User: How does a small protein grip a site that combines a strand, greasy side chains and charged helices? The target is an archaeal dephospho-CoA kinase, and the binder is a 64-residue minibinder.

Target: MVTVVIVGMPGAGKDVLVSVAAELGFEHVRMGDVVREFASSAGLPSDDKSVGGFANGERIREGADIWAVRTLGKMPSGNVIIDGSRSLAEIAHFMQNLDDVVVVGIDAPEEARYKRLGARGREDDPRDWDEFVARDKREESWGIRKALVSADVMLINAGRLEDFEERCRQVLGELI

Starting binder: EIIIQLFRFKRSEDGKYLLVTFEDEKGKKYKVKVDLKKDPDFEYKYKPAPPQEFYNGLLKEKNQ

Co-folded model of the target and the binder:
Amino acid sequence: MVTVVIVGMPGAGKDVLVSVAAELGFEHVRMGDVVREFASSAGLPSDDKSVGGFANGERIREGADIWAVRTLGKMPSGNVIIDGSRSLAEIAHFMQNLDDVVVVGIDAPEEARYKRLGARGREDDPRDWDEFVARDKREESWGIRKALVSADVMLINAGRLEDFEERCRQVLGELI
Amino acid sequence: EIIIQLFRFKRSEDGKYLLVTFEDEKGKKYKVKVDLKKDPDFEYKYKPAPPQEFYNGLLKEKNQ
Repeated sequence: MVTVVIVGMPGAGKDVLVSVAAELGFEHVRMGDVVREFASSAGLPSDDKSVGGFANGERIREGADIWAVRTLGKMPSGNVIIDGSRSLAEIAHFMQNLDDVVVVGIDAPEEARYKRLGARGREDDPRDWDEFVARDKREESWGIRKALVSADVMLINAGRLEDFEERCRQVLGELI
Repeated sequence: EIIIQLFRFKRSEDGKYLLVTFEDEKGKKYKVKVDLKKDPDFEYKYKPAPPQEFYNGLLKEKNQ
């Protein structure tokens, strides 16, 4: 049995990898869902600001790897893909406590990621290039680049979607 | 111009080298052995994608 931990730049295509993993029988674990469950149990509102503040507060109080700890408490059996890890502390905890962990990094050229985020249009997505660059710099300051450096495999979503899907299938298929 | 779609990274047993394999959009595979003492910034500089200079250097060595 294998556990895949995804680390990816915003707009890089993590959802495609998750979709391919589902086709191959992986169970999907969202760390964000774990955060929301704990926030709800603590009586907090479900809005993104409250949940994000709670997640950060718990890292300060309980440790930088707390959300990996809590995610392990909710792991299904079988092959698993974990979505939402952003830090080396979380990845290290998974590696110390699971037998077969593979870190898969996902990235794409800046302009491609910018176009995908613009087409997506979520409230927190950047509205112009300057906001996009500022967000990338903030993600780098929070350690996503260090987490990406730990990747065993990097998937680059630079071309056609079909090509990226096939590479996702290739990588995941080699693990099962 | 060649589009790289996949990188695999493995440290050597002694930790001194990073073994990098990568594949282009046509399925061609390449291997590079990176001396981390000589290029300590390699991983920071080349993620998410290697600069063109790295790639050009690899092709020259292969065709050598």

Expert: It has to replace the water around polar groups with new partners while covering nonpolar surface. Every structure and binding effect here is computed, not measured. Residues numbered above 100 belong to the target, and the rest to the binder.

Initially, the binder's first strand pairs with the target backbone at Asp152, Met154 and Ile156. Its second strand meets Arg167, while its first helix and the following loop reach Val149 and Arg145. This design is the current lead until a trial improves on it.

User: Should I worry that I4L/F7I might wreck binding?

Expert: Yes, binding is predicted to worsen greatly. Ile4 only grazes Ile156, but Phe7 hydrogen-bonds to the Met154 backbone and rests against Met154 and Ile156. The variant has no reliable placement. Losing the broad aromatic ring is a plausible cause, though neither substitution is isolated.

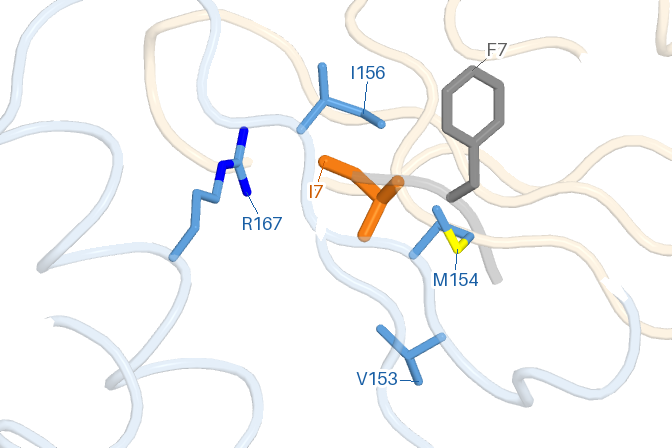
F7I overlaid on the earlier pose near Met154 and Ile156, with the old side chain gray, the new one orange and target residues blue. Here and below, any dashes link polar atoms that lie close in one sampled model; the text follows the consensus of the predictions, so the two can differ.

User: Does R8Q/E23K make it bind better?

Expert: No, predicted binding is much worse. Arg8 forms a salt bridge with Glu174, and Glu23 with Arg167. Glutamine removes one charge and lysine reverses the other, possibly repelling Arg167, although the variant's position is too uncertain to confirm that.

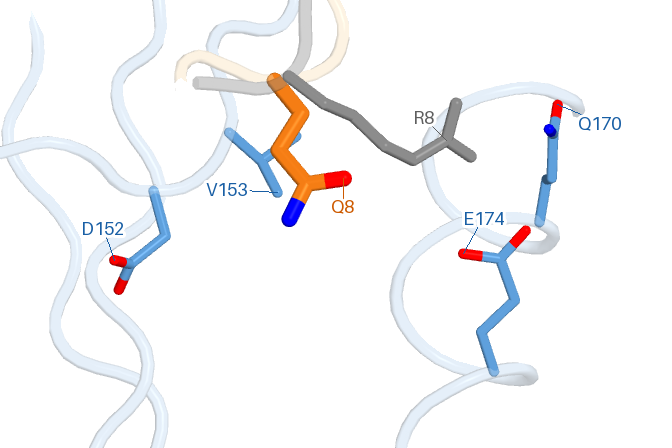
R8Q overlaid on the earlier pose near Gln170 and Glu174.

User: Is Q5K/K31P worse than the current lead?

Expert: Yes, it is predicted to be worse. Gln5 pairs with the Ile156 backbone and hydrogen-bonds to Arg167, while Lys31 has no lasting target contact. No dependable pose emerges. Lysine may sit poorly beside Arg167, or proline may disrupt the binder's third strand.

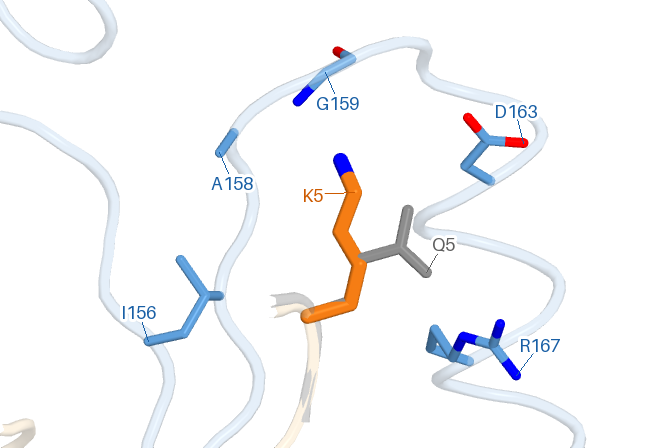
Q5K near Ile156, Asp163 and Arg167.

User: What is your best estimate for L6I/F9N?

Expert: It weakens binding, by this estimate. Leu6 nestles against Leu155 and Val171, and Phe9 covers Met154 while pairing with the Asp152 backbone. Isoleucine reshapes one nonpolar contact and asparagine makes the other polar. Either could explain why the model cannot settle on a pose.

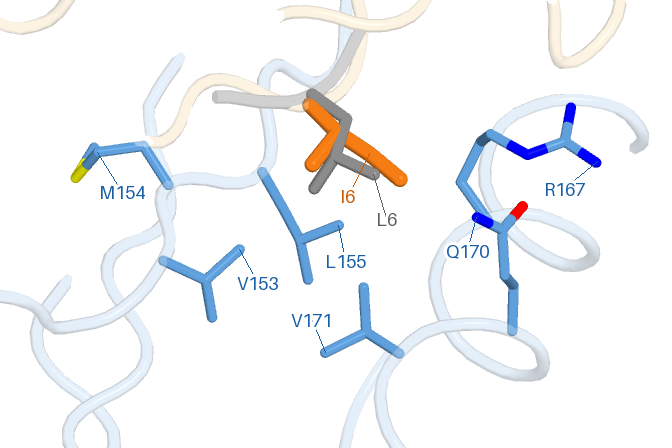
L6I near Leu155 and Val171.

User: Could Q5V/Y44E damage binding?

Expert: Predicted binding hardly changes, so the current lead stays. Val5 keeps the backbone bond to Ile156 and leans against Arg167 instead of hydrogen-bonding to it, while Glu23 loses its close fit there. Glu44 brushes Val149, where Tyr44 had no steady contact. The Gln5 side-chain bond therefore seems replaceable.

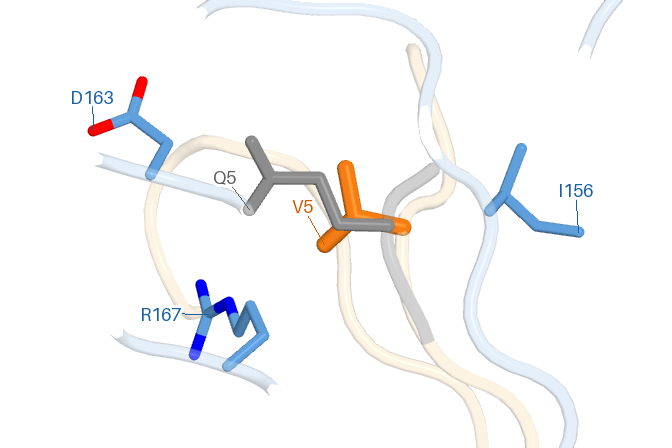
Q5V near Ile156 and Arg167.

User: Does E43Y/K47R improve binding?

Expert: No, it is predicted to stay about the same. Glu43 only skims Val149, whereas Tyr43 lies against Leu148 and Val149 and hydrogen-bonds to the Leu148 backbone. However, Arg47 loses Lys47's bond to the Val149 backbone and its close packing, and Pro48 leaves Arg145. The gains and losses may cancel.

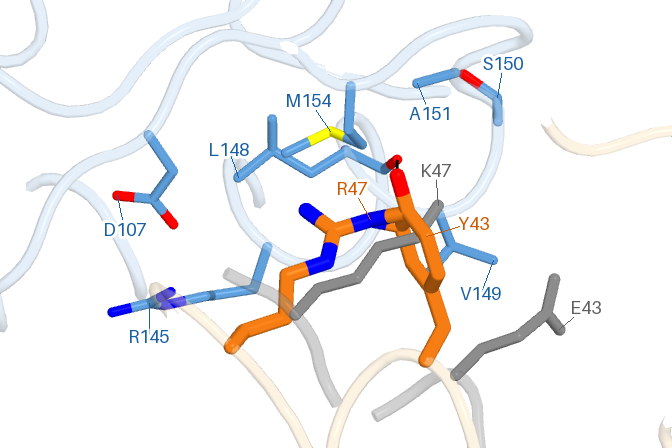
E43Y and K47R near Arg145, Leu148 and Val149.

User: Is K47E/P48L a poorer binder than the current lead?

Expert: Yes, far poorer in the prediction, with no trustworthy pose. Glutamate cannot donate the hydrogen bond that Lys47 gives the Val149 backbone. Leucine also removes the rigid Pro48 ring lying against Arg145, which may loosen the loop.

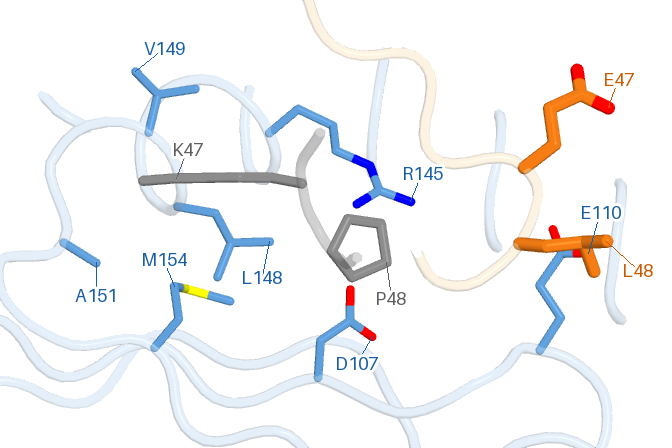
K47E and P48L overlaid on the earlier pose near Arg145 and Val149.

User: Would L6V/D24H strengthen, weaken or preserve binding?

Expert: The calculation says weaken, and leaves the placement unresolved. Valine may be too short to reach Leu155 and Val171 as Leu6 does. Asp24 bonds to Arg167 through its backbone, which histidine could also do, but its negative charge beside that arginine is lost.

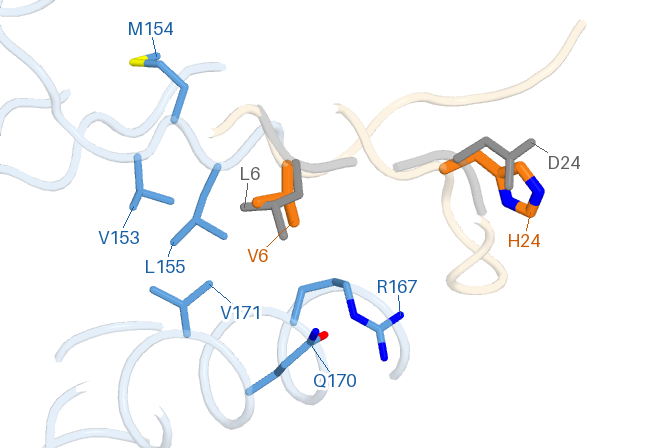
L6V and D24H near Leu155, Arg167 and Val171.

User: Is Q5F/L6F a risk to binding?

Expert: Yes, a large loss is predicted. Gln5 meets Ile156 and Arg167, and Leu6 meets Leu155 and Val171. Adjacent aromatic rings may crowd these surfaces and prevent strand pairing, though there is no credible pose to show a clash.

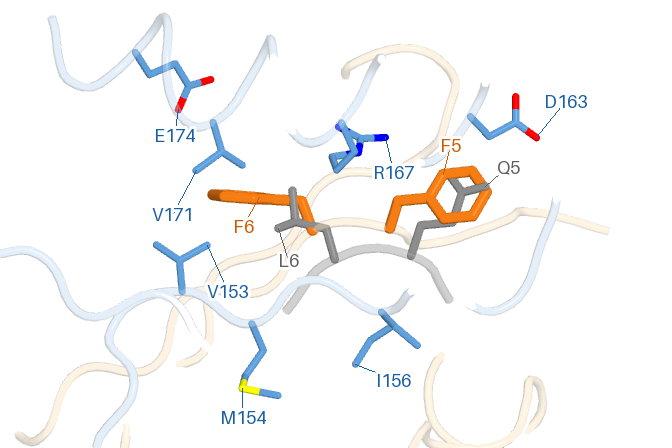
Q5F and L6F near Ile156, Arg167 and Val171.

User: Does E23Q/E43W help?

Expert: No, modelled binding is worse and the docking is uncertain. Glutamine cannot keep Glu23's salt bridge with Arg167, and tryptophan adds bulk where Glu43 lightly meets Val149. Tyrosine was tolerated at 43, which casts some suspicion on E23Q without clearing the larger ring.

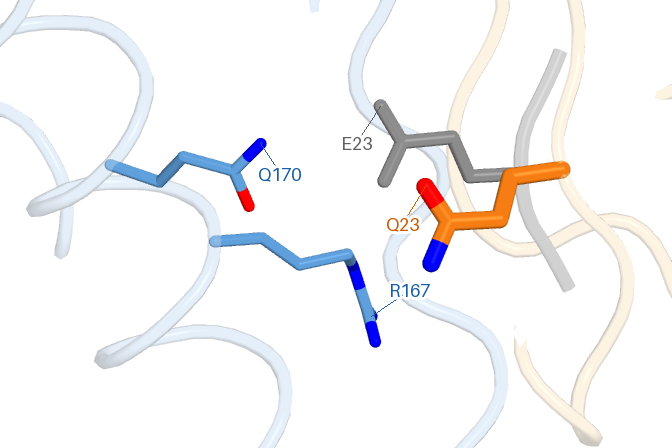
E23Q near Arg167 and Gln170.

User: Is R8V/K47R worse than the current lead?

Expert: No, it is predicted to be equivalent, and is not kept. Val8 gives up the Glu174 salt bridge and just reaches Asp152 and Val153. Arg47 hydrogen-bonds to the backbone of Ala151 instead of Val149. The salt bridge thus looks dispensable here, perhaps because valine suits a strand well.

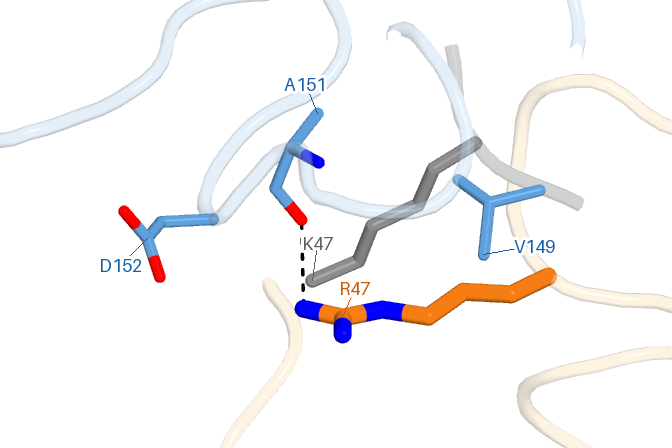
K47R near Val149 and Ala151, with the old binder overlaid on the new pose.

User: How do you expect E43R/A49L to affect binding?

Expert: It strengthens binding, by this estimate, and becomes the current lead. Where Glu43 grazed Val149, Arg43 packs against it and hydrogen-bonds to the backbones of Leu148, Val149 and Ala151. Carbonyls near a helix end suit such a positive donor. Leu49 reaches Pro109 and Ile156, while Ala49 had no steady contact. Together these apparently outweigh Lys47 losing Val149 and Pro48 losing Arg145.

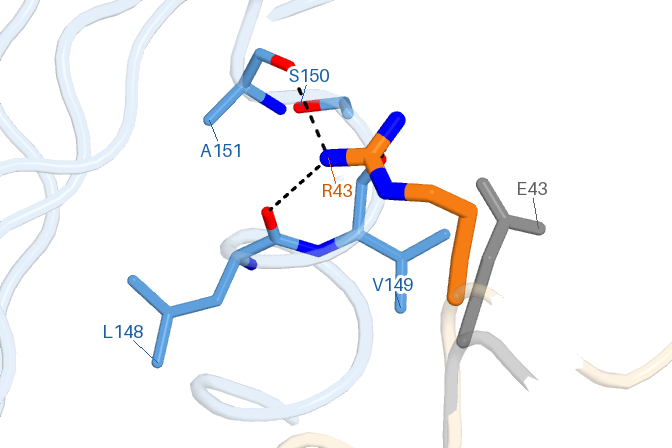
E43R near Leu148, Val149 and Ala151.

User: Should L6V/E23Q concern me?

Expert: Yes, predicted binding falls sharply, with no clear pose. The pair shortens Leu6 against Leu155 and Val171 and neutralizes Glu23, which now engages Gln170 as well as Arg167. Each substitution appeared in an earlier weaker variant, but neither has been tried alone.

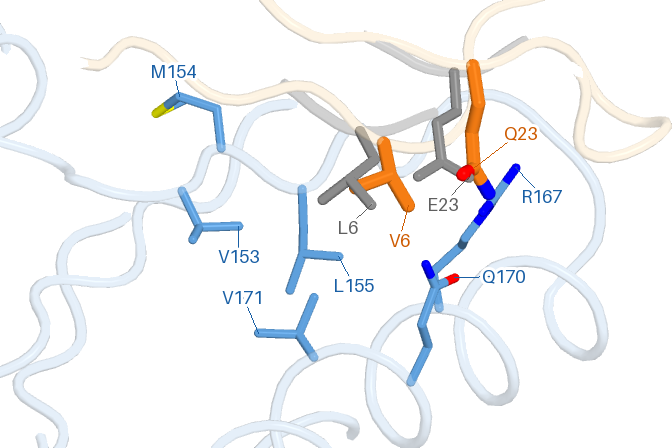
L6V and E23Q overlaid on the earlier pose near Leu155, Arg167, Gln170 and Val171.

User: Does I4P/Q5V bind better?

Expert: Yes, predicted binding rises, making this the current lead. Pro4 grazes Ile156 just as Ile4 did. Val5 keeps the strand pairing and packing against Arg167, but that arginine loses its polar links to residues 5, 23 and 24. The contacts don't explain the gain, though proline and valine might stiffen the start of the strand.

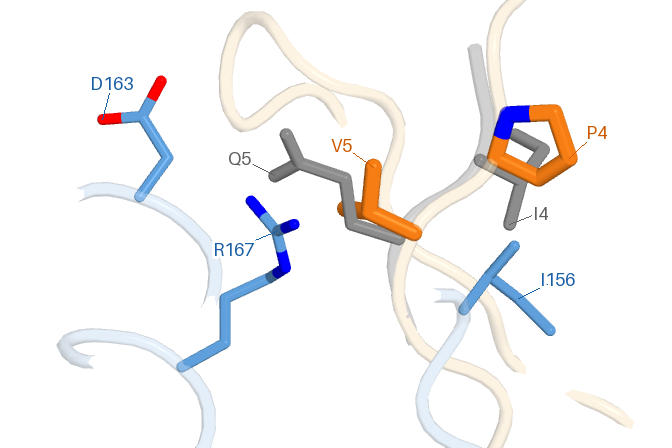
I4P and Q5V near Ile156 and Arg167.

User: Does V5M/Y44F fall below the current lead?

Expert: Yes, far below in the prediction, and it cannot be placed reliably. Val5 sits by Ile156 and Arg167, and Tyr44 now rests on Val149. Phenylalanine removes only a hydroxyl, whereas methionine is longer and more flexible than valine and might unsettle the strand. Either could contribute.

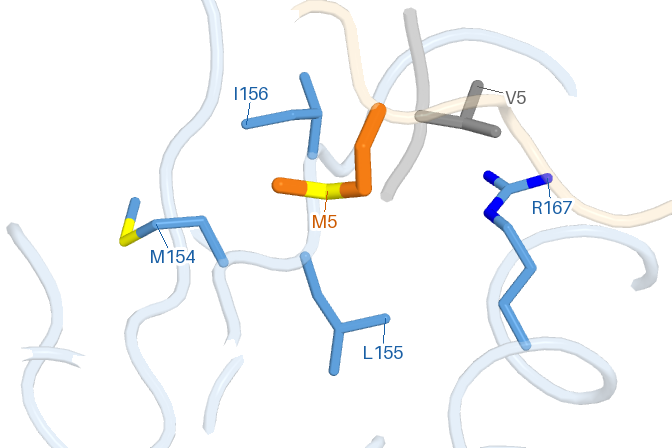
V5M overlaid on the earlier pose near Ile156 and Arg167.

User: What is your estimate for L6G/R8Q?

Expert: Much weaker binding is predicted, with no convincing pose. Glycine removes the side chain covering Leu155 and Val171 and makes the strand floppier. Glutamine gives up the Glu174 salt bridge, but so did the tolerated Val8, making L6G the likelier cause.

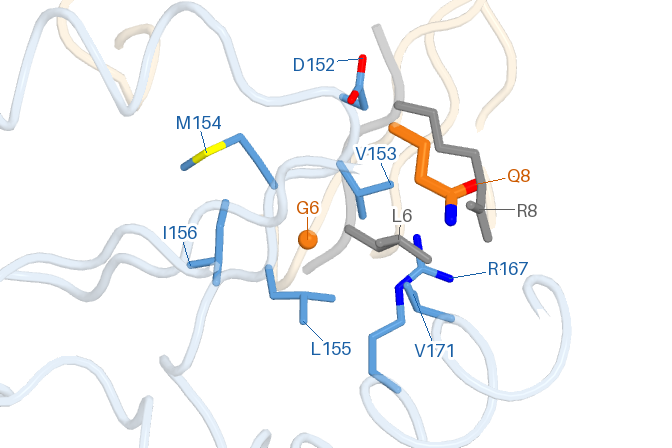
L6G and R8Q near Val153, Leu155 and Val171.

User: Might E1Q/Y44E harm binding?

Expert: No, it is predicted to enhance it, and becomes the current lead. Residue 1 has no steady contact before or after. Glu44 lies against Val149 as Tyr44 did, and Arg43 loses its bond to Leu148. These contacts leave the gain unexplained, although a negative charge near Lys146 could help.

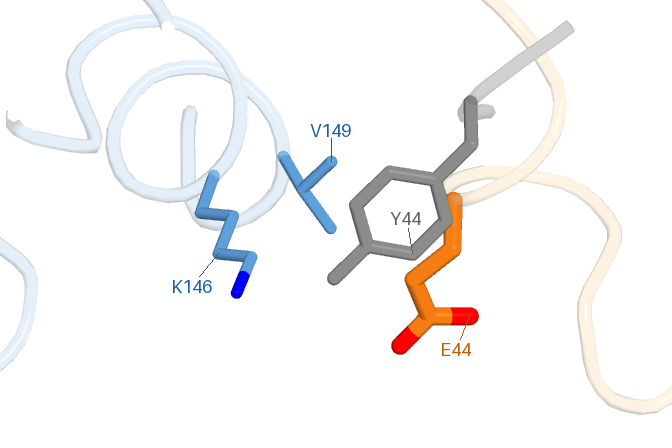
Y44E near Lys146 and Val149.

User: Does R43E/Y55F improve binding?

Expert: Yes, by a large predicted margin, and it is kept. Glu43 gives up Arg43's bonds to Val149 and Ala151 and only skims Val149. Lys47 regains its bond to the Val149 backbone and packs against Leu148, and Phe9 gains contact with Asp152. Meanwhile Pro48 leaves Leu148 and Met154, and Leu49 leaves Ile156.

Arg43 may have competed with Lys47 for the same carbonyls. Residue 55 has no steady target contact in either form, but Phe55 could act through the fold, so the credit cannot be assigned.

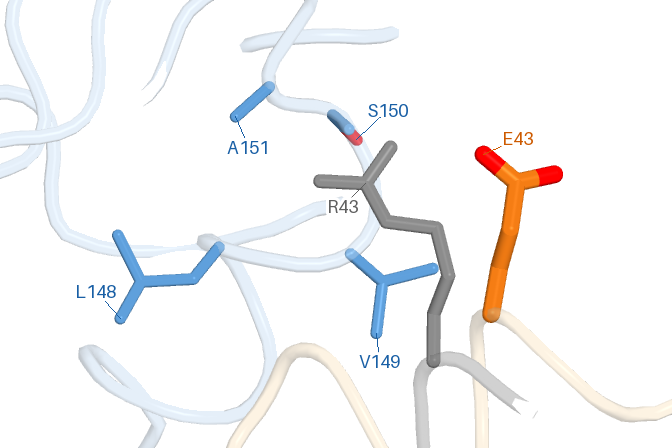
R43E near Leu148, Val149 and Ala151.

User: Which design is best overall?

Expert: This last one, which has a confidently modelled interface and is predicted to bind far better than the start. It carries E1Q/I4P/Q5V/Y44E/A49L/Y55F, with position 43 back to glutamate.

Final binder: QIIPVLFRFKRSEDGKYLLVTFEDEKGKKYKVKVDLKKDPDFEEKYKPLPPQEFFNGLLKEKNQ

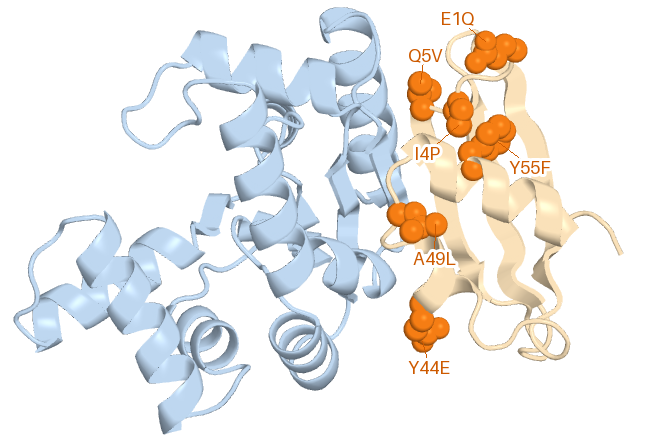
The final complex, with the target pale blue, the binder pale orange and side chains that differ from the start as orange spheres.

User: What does this target want from a binder?

Expert: The predictions favor a strand whose residues 5, 7 and 9 pair with Ile156, Met154 and Asp152. Its preferred side chains are compact Val5 against Arg167, Leu6 against Leu155 and Val171, and aromatic Phe7 and Phe9 over Met154. Arg8 bridges to Glu174 but appears replaceable. Glu23, which finally hydrogen-bonds to Gln170, is worth keeping.

Nearby, they favor a positive donor such as Lys47 for the backbones of Val149 and Ala151, with Glu44 against Val149. Pro48 and Pro50 cover Arg145, and Pro51 meets Asp107 and Ile156.

They disfavor variants with lysine, methionine or phenylalanine at 5, replacements for Leu6, Phe7, Phe9 or Glu23, or K47E/P48L. A second positive side chain at 43 may also compete with Lys47. Because the substitutions came in pairs, these preferences remain inferences about each position.